A lone tryptophan sat on one of the helices that formed this site, in a neighbourhood rich in glutamates. The target was a coil-containing protein from an unclassified Caudoviricetes phage, and the binder was an antibody Fv. Every structure and outcome here came from computation, with no affinity ever measured.

The target: MKRYPATVVDYPKFYYAARRGGGSDIEWIRGQLSRLDRENRAIACEIYEDKYLNLFNQGRYLEAREAANRWLIEFASEYGISKKEMEEVKVSEKTRKRIFEMIERIKSMKPRAKTILELHRESMKGKGRI

The starting antibody: VH: QVQLVQSGAEVKKPGESVKVSCKASGYSFIAYSIHWVRQAPGQGLEWMGWIMPVAGNTQYNEKFKGRVTITADKSTSTAYMELSSLRSEDTAVYYCARSMLGLQYWGQGTTVTVSS VL: DIQMTQSPSSLSASVGDRVTITCKASQNIYEKLAWYQQKPGKAPKLLISSASTLQSGVPSRFSGSGSGTDFTLTISSLQPEDFATYFCQQFYSNPYTFGQGTKVEIK

This is the structural model for those sequences.
């Protein structure tokens, strides 16, 4: 098993993903991790990966999924904010995101520098690129 | 079965230090935090701190700031609590406990007596 | 620090009685509360986690309720083995404080 640096960790590197078009546990896992601060997210991902891979490498795929997910919800419930508290945070974040999106919309109505693709297209006759 | 076995009773003088061990078995040591709780004679329970053995990160009750150190040895599945600069009011039973949504499994307790 | 205040500090009850113990937090702790039973000379035993979740092996006569600041442990029909001291503990913020305890005595 190979461990990834904590700086990569917004979610575990190993988790259940269904066959093509079936989805995965990743959105549910991210939901649980969002209840944790950054330090505890990194810890949770490390332990989740260990629990998942231990059973997965033995060919016990359903047990790997169940054990890792059960552990994660308990960990997030103990070391994370409550479900009600998370709803309060989401409302505040939604408001902040709406303001940010409004600002970005206003910025997009102004002339912008040409994209790298636009500049490349203009220089197709061997001119340098950026 | 999950089991936490603590080191034996200690008698200390003021100003000394004590280090209590807590050997865990029957579960994945790295997956659960270990908490330390003490109880003075005839008194209630007092939370001292915890460690997450996977990373060795800790939290401490500020009341004990600078006097308590919690460590873990993953190779022996053993947690340790060291309390320095002992005073008579540190006379208590010291417990380790494994946590997941509460302190589910407790050690048998270690009596520390501080007297001159 | 979050103060956890239990009521009553002690009570006397008979086998078969319904017993209610309350725990009040000095601030909102949501559902992050546990209940413990402790008998003399022994370590505490976890009864209830997350305010209302009964632990495996704990008799169904024990129940917990509440959220926010007001929490209740109920023993529906007191049994001889239930004479003990009961503690609540919050897990919302460091330090994870305990209530002062409620001693349940026979007679």
């Amino acid at each position: 098993m190979k461990r990834y640096p904590a700086t990569v960790v917004d979610y575990p590197k190993f988790y259940y993903a269904a066959r093509r078009g079936g989805g995965s546990d990743i959105e549910w896992i991210r939901g649980q991790l969002s209840r944790l601060d950054r330090e505890n997210r990194a810890i949770a991902c490390e332990i989740y990966e260990d629990k998942y891979l231990n059973l997965f490498n033995q060919g016990r795929y359903l047990e790997a999924r169940e054990a890792a997910n059960r552990w994660l919800i308990e960990f997030a419930s103990e070391y994370g904010i409550s479900k009600k508290e998370m709803e309060e945070v989401k409302v505040s974040e939604k408001t902040r995101k709406r303001i940010f999106e409004m600002i970005e919309r206003i910025k997009s109505m102004k002339p912008r520098a040409k994209t790298i693709l636009e500049l490349h297209r203009e220089s197709m006759k061997g001119k340098g690129r950026i | 079965q999950v089991q936490l076995v603590q080191s034996g009773a200690e008698v200390k003088k003021p100003g000394e230090s004590v280090k209590v061990s807590c050997k865990a078995s029957g579960y994945s040591f790295i997956a659960y935090s270990i908490h330390w709780v003490r109880q003075a004679p005839g008194q209630g329970l007092e939370w001292m701190g915890w460690i997450m053995p996977v990373a060795g990160n800790t939290q401490y009750n500020e009341k004990f700031k600078g006097r308590v150190t919690i460590t873990a040895d993953k190779s022996t599945s053993t947690a340790y609590m060291e309390l320095s600069s002992l005073r008579s009011e540190d006379t208590a039973v010291y417990y380790c406990a494994r946590s997941m949504l509460g302190l589910q499994y407790w050690g048998q307790g270690t009596t520390v007596t501080v007297s001159s | 620090d979050i103060q956890m205040t239990q009521s009553p500090s002690s009570l006397s009850a008979s086998v078969g009685d319904r017993v209610t113990i309350t725990c009040k937090a000095s601030q909102n702790i949501y559902e992050k509360l546990a209940w413990y039973q402790q008998k003399p000379g022994k370590a505490p035993k976890l009864l209830i986690s997350s305010a209302s979740t009964l632990q495996s092996g704990v008799p169904s006569r024990f129940s917990g309720s509440g959220s926010g600041t007001d929490f209740t442990l109920t023993i529906s029909s007191l049994q001889p083995e239930d004479f003990a001291t009961y503690f609540c503990q919050q897990f919302y913020s460091n330090p994870y404080t305990f209530g002062q305890g409620t001693k349940v005595e026979i007679k």

Numbering ran sequentially along each chain, and residues without a heavy-chain or light-chain label belong to the target. Each mutant was compared with the reference, the best design up to that point.

## Heavy-chain L101P

According to the structural model, heavy-chain L101P left binding about the same. The leucine had rested against Glu74, Ser77 and Glu78, with a backbone hydrogen bond to Glu78. Proline, which lacks a backbone NH, only grazed Glu78. Heavy-chain Met100 gained packing against Glu78 and Tyr79, perhaps compensating. We kept the starting design.

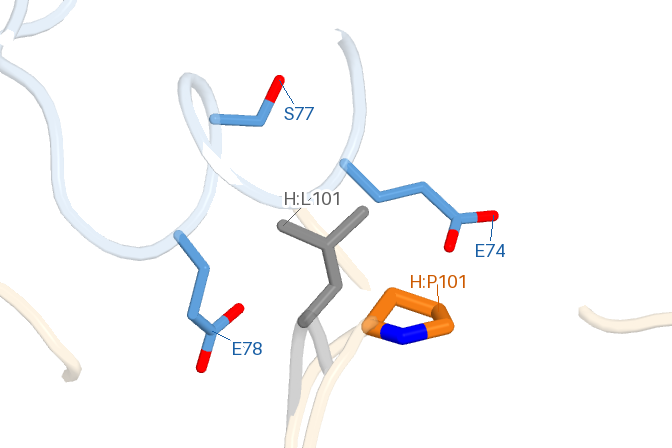
Heavy-chain L101P is shown beside Glu74, Ser77 and Glu78, with the old side chain gray, the new one orange and target residues blue. The close-ups each come from a single predicted structure, whose polar contacts are dashed; the description keeps to bonds found in a majority of the models.

## Heavy-chain S33R, light-chain T53R

Predicted binding improved with heavy-chain S33R and light-chain T53R. The serine had hydrogen-bonded to Tyr79; the longer arginine lay against that ring and reached Asn40 for a hydrogen bond. Light-chain position 53 made no steady contact before or after, though extra positive charge may have suited this acidic surface. The credit could not be divided, and the pair entered the reference.

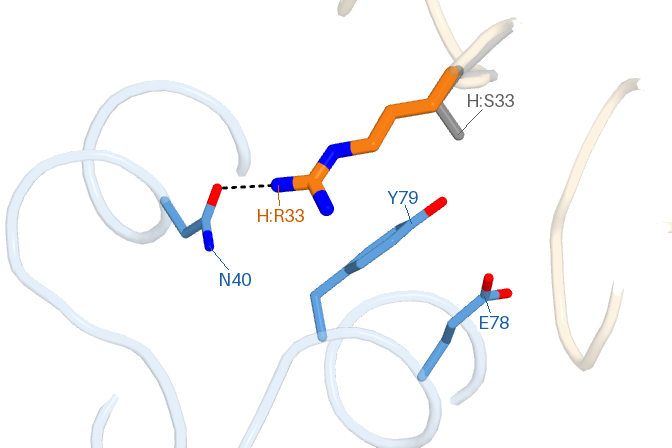
Heavy-chain S33R is shown with Asn40, Glu78 and Tyr79.

## Light-chain Y92R

When light-chain Y92R was introduced, the computed verdict was stronger binding. The tyrosine had packed against and hydrogen-bonded to both Lys2 and Glu85. Arginine traded those contacts for a salt bridge with Glu85, and light-chain Tyr96 gained a hydrogen bond to Glu78. A charged partner apparently served Glu85 better, and this mutant became the reference.

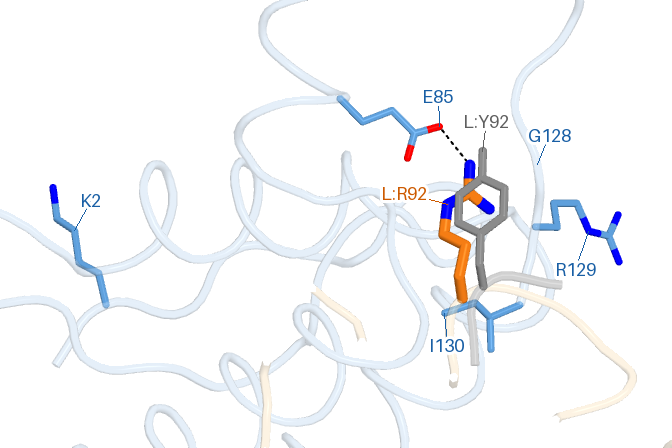
Light-chain Y92R is shown with Lys2, Glu85, Gly128, Arg129 and Ile130.

## Heavy-chain Y32L and L101S

According to the model, heavy-chain Y32L with L101S weakened binding sharply. The tyrosine had leaned on Trp71, whereas leucine met Phe75. Serine kept the backbone bond to Glu78 but none of the side-chain packing. The pose shifted, and heavy-chain Ala31 lost its hold on Trp71. Since proline had been tolerated at heavy-chain 101, I suspected the missing aromatic ring, without proof. The reference stood.

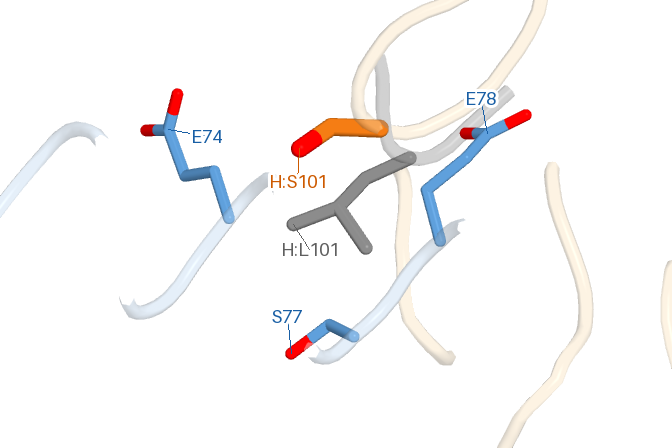
Heavy-chain L101S is shown with Glu74, Ser77 and Glu78.

## Heavy-chain S99A, light-chain R92K

Modelled binding worsened with heavy-chain S99A and light-chain R92K. Lysine preserved the salt bridge to Glu85, but alanine had no hydroxyl to continue the serine's hydrogen bond to Tyr79. Light-chain Tyr96 also lost its bond to Glu78. Those missing bonds were a plausible cause, and we kept neither replacement.

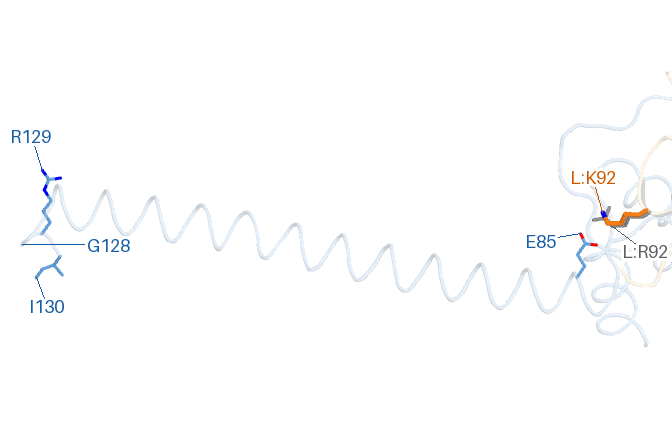
Light-chain R92K is shown with Glu85, Gly128, Arg129 and Ile130.

## Heavy-chain I30F, R33K, A55E and L101I

With heavy-chain I30F, R33K, A55E and L101I introduced, the prediction was severely impaired binding. Phenylalanine reached Asp50, lysine still lay against Tyr79, and isoleucine kept the Glu74 contact but lost packing on Ser77 and Glu78. Where alanine had touched Ile43, the new glutamate sat close to Glu46. Repulsion between these acids may have contributed, but no single replacement could be blamed. All were dropped.

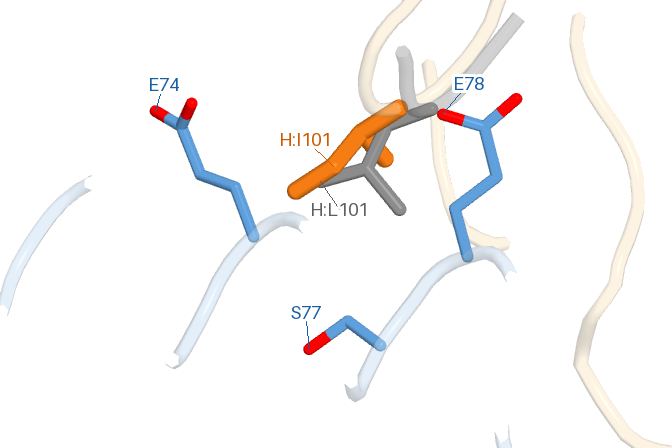
Heavy-chain L101I is shown with Glu74, Ser77 and Glu78.

## Heavy-chain A31F, light-chain Y96R

The structural model indicated that heavy-chain A31F with light-chain Y96R increased binding. Alanine had touched Ile47 and Trp71; phenylalanine spread across Ile47, Asp50 and Lys51 while retaining the backbone bond to Trp71. Arginine turned the tyrosine's hydrogen bond with Glu78 into a salt bridge. Broader packing and charge pairing could both have helped, and both replacements joined the reference.

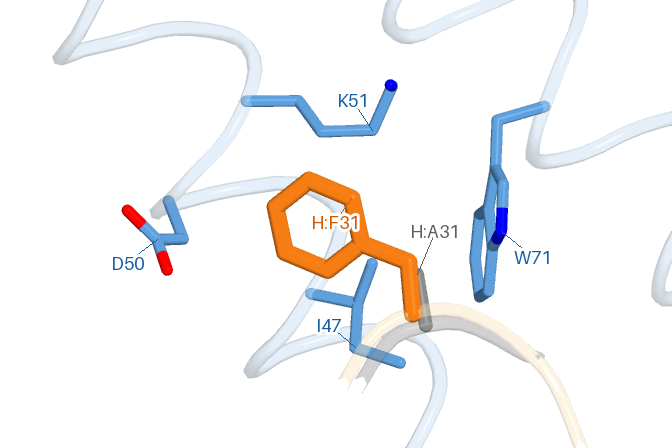
Heavy-chain A31F is shown with Ile47, Asp50, Lys51 and Trp71.

## Heavy-chain H35N, light-chain E31N

Predicted binding fell steeply with heavy-chain H35N and light-chain E31N. The histidine had only brushed Glu78 and Tyr79, and the glutamate Ser82. Neither asparagine made steady contact, and heavy-chain Met100 slipped off Tyr79. Such small contact changes did not explain so large a loss. The reference remained.

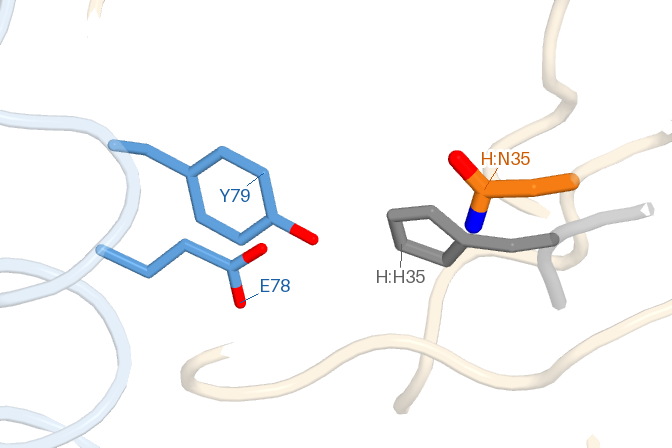
Heavy-chain H35N is shown with Glu78 and Tyr79.

## Heavy-chain N57D, light-chain Y30P

Once heavy-chain N57D and light-chain Y30P were introduced, the computed verdict was much weaker binding. Aspartate, like asparagine, merely skimmed Ile43. The tyrosine, however, had covered Ser82, Lys84, Glu85 and Glu88, hydrogen-bonding to the last, and proline hardly reached that patch. Losing this broad contact was the likelier cause, although the added acid may also have hurt. We discarded the pair.

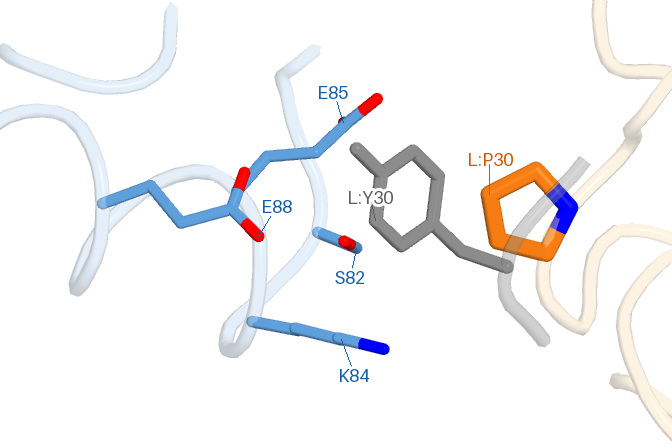
Light-chain Y30P is shown with Ser82, Lys84, Glu85 and Glu88.

## Light-chain R96K

According to the model, light-chain R96K decreased binding. The arginine's salt bridge with Glu78 vanished, and lysine found no steady partner. Heavy-chain Trp50 and Met100 also lost their packing against Tyr79. Charge alone seemed insufficient here, perhaps because the bridge needed arginine's reach and broad guanidinium group. Arginine stayed.

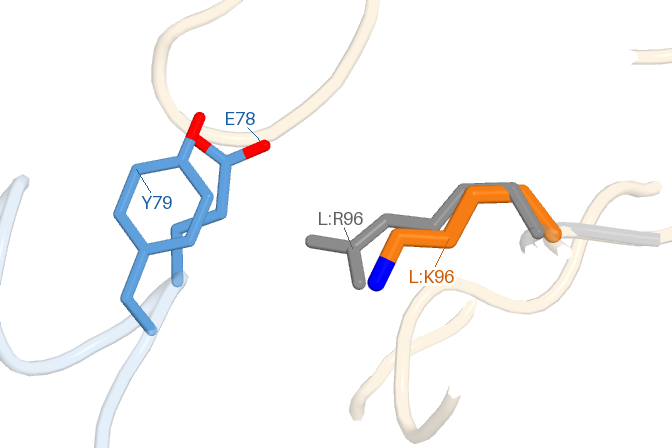
Light-chain R96K is shown with Glu78 and Tyr79.

## Heavy-chain F31W

Modelled binding held roughly level with heavy-chain F31W. Tryptophan kept the packing against Ile47 and Lys51 and the backbone bond to Trp71, while a hydrogen bond replaced the packing against Asp50. The spot seemed to accept a larger ring without rewarding it, so phenylalanine remained.

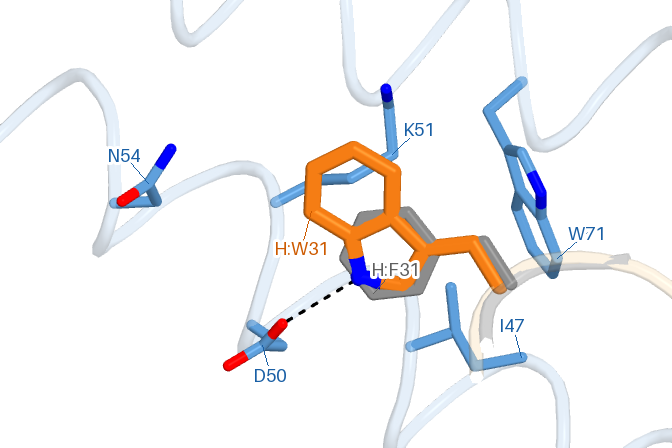
Heavy-chain F31W is shown with Ile47, Asp50, Lys51, Asn54 and Trp71.

## Heavy-chain R33H and G102H

With heavy-chain R33H and G102H introduced, the prediction was a large drop in binding. The first histidine contacted Phe75 and Tyr79, hydrogen-bonding to the latter, but gave up the arginine's bond to Asn40. The second gained a backbone bond to Glu78, which glycine had only grazed, while light-chain Lys32 lost its own bond to that residue. Lost charge or crowding might have outweighed the gains. The reference was unchanged.

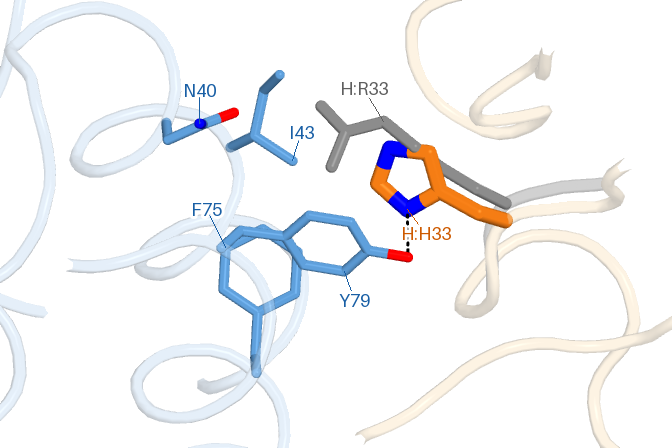
Heavy-chain R33H is shown with Asn40, Ile43, Phe75 and Tyr79.

## Heavy-chain F31L

In the structural model, heavy-chain F31L reduced binding. Leucine retained the contacts with Ile47, Lys51 and Trp71 but no longer reached Asp50. Phenylalanine and tryptophan had both engaged that aspartate, suggesting that a flat ring spanned this surface better than a branched chain. We kept phenylalanine.

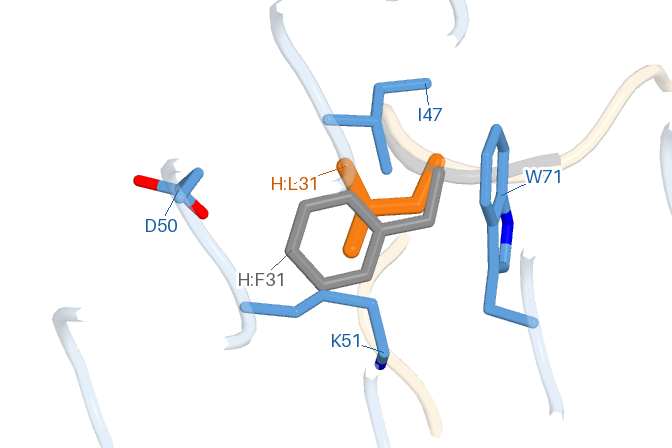
Heavy-chain F31L is shown with Ile47, Asp50, Lys51 and Trp71.

## Heavy-chain M100E, light-chain Y30R

Predicted binding was far poorer with heavy-chain M100E and light-chain Y30R. The model could not place this antibody reliably, so its contacts were unknown. The methionine had nestled among Trp71, Glu74, Phe75 and Tyr79, probably an inhospitable place for an acid, and the tyrosine's broad contact from Ser82 to Glu88 was removed too. Neither replacement was retained.

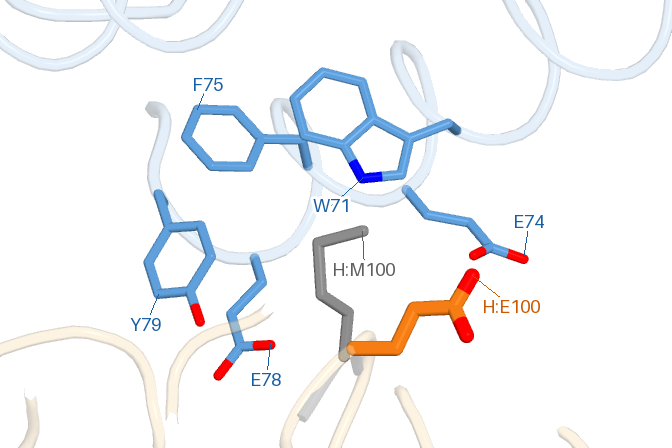
Heavy-chain M100E, laid onto the reference's pose, is shown with Trp71, Glu74, Phe75, Glu78 and Tyr79.

## Heavy-chain F31H, M52F, A55N and L101P

When heavy-chain F31H, M52F, A55N and L101P were introduced, the computed verdict was improved binding. Histidine preserved the previous ring's contacts and added hydrogen bonds to Asp50 and Lys51. Methionine had touched only Ile43, whereas phenylalanine also reached Ile47 and Phe75. Asparagine and proline made only glancing contacts, but heavy-chain His35 gained a hydrogen bond to Tyr79. The two new rings offered a plausible explanation, though neither was tested alone. All four were carried forward.

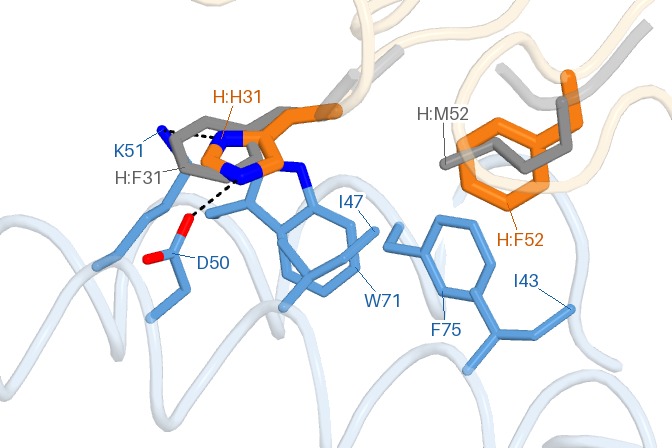
Heavy-chain F31H and M52F are shown with Ile43, Ile47, Asp50, Lys51, Trp71 and Phe75.

## What the target asked for

That mutant was the best overall, with a confidently modelled interface and far better predicted binding than the start.

Its sequence: VH: QVQLVQSGAEVKKPGESVKVSCKASGYSFIHYRIHWVRQAPGQGLEWMGWIFPVNGNTQYNEKFKGRVTITADKSTSTAYMELSSLRSEDTAVYYCARSMPGLQYWGQGTTVTVSS VL: DIQMTQSPSSLSASVGDRVTITCKASQNIYEKLAWYQQKPGKAPKLLISSASRLQSGVPSRFSGSGSGTDFTLTISSLQPEDFATYFCQQFRSNPRTFGQGTKVEIK

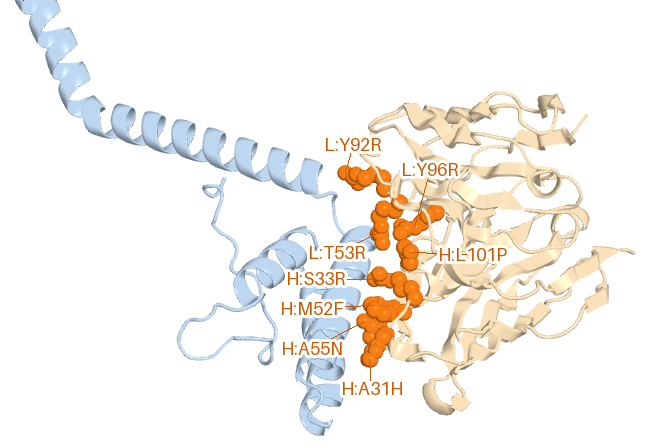
The final complex is shown with the target pale blue, the binder pale orange and side chains that differ from the start as orange spheres.

The predictions favored arginines facing the glutamates: light-chain Arg96 at Glu78, the clearest case, and light-chain Arg92 at Glu85. Light-chain Arg53 also paired with Glu74 in the final model.

They favored a ring at heavy-chain 31 across Ile47, Asp50 and Lys51, and hydrophobic side chains at heavy-chain 52 and 100 around Phe75. The best design also kept heavy-chain Tyr32 against Trp71, light-chain Tyr30 beside Glu88, and heavy-chain Arg33, His35 and Ser99 around Tyr79.

They disfavored lysine at light-chain 96 and leucine at heavy-chain 31. Less certainly, because these replacements came in groups, they argued against removing either of those tyrosines or adding acids to the heavy-chain loops facing this already acidic target.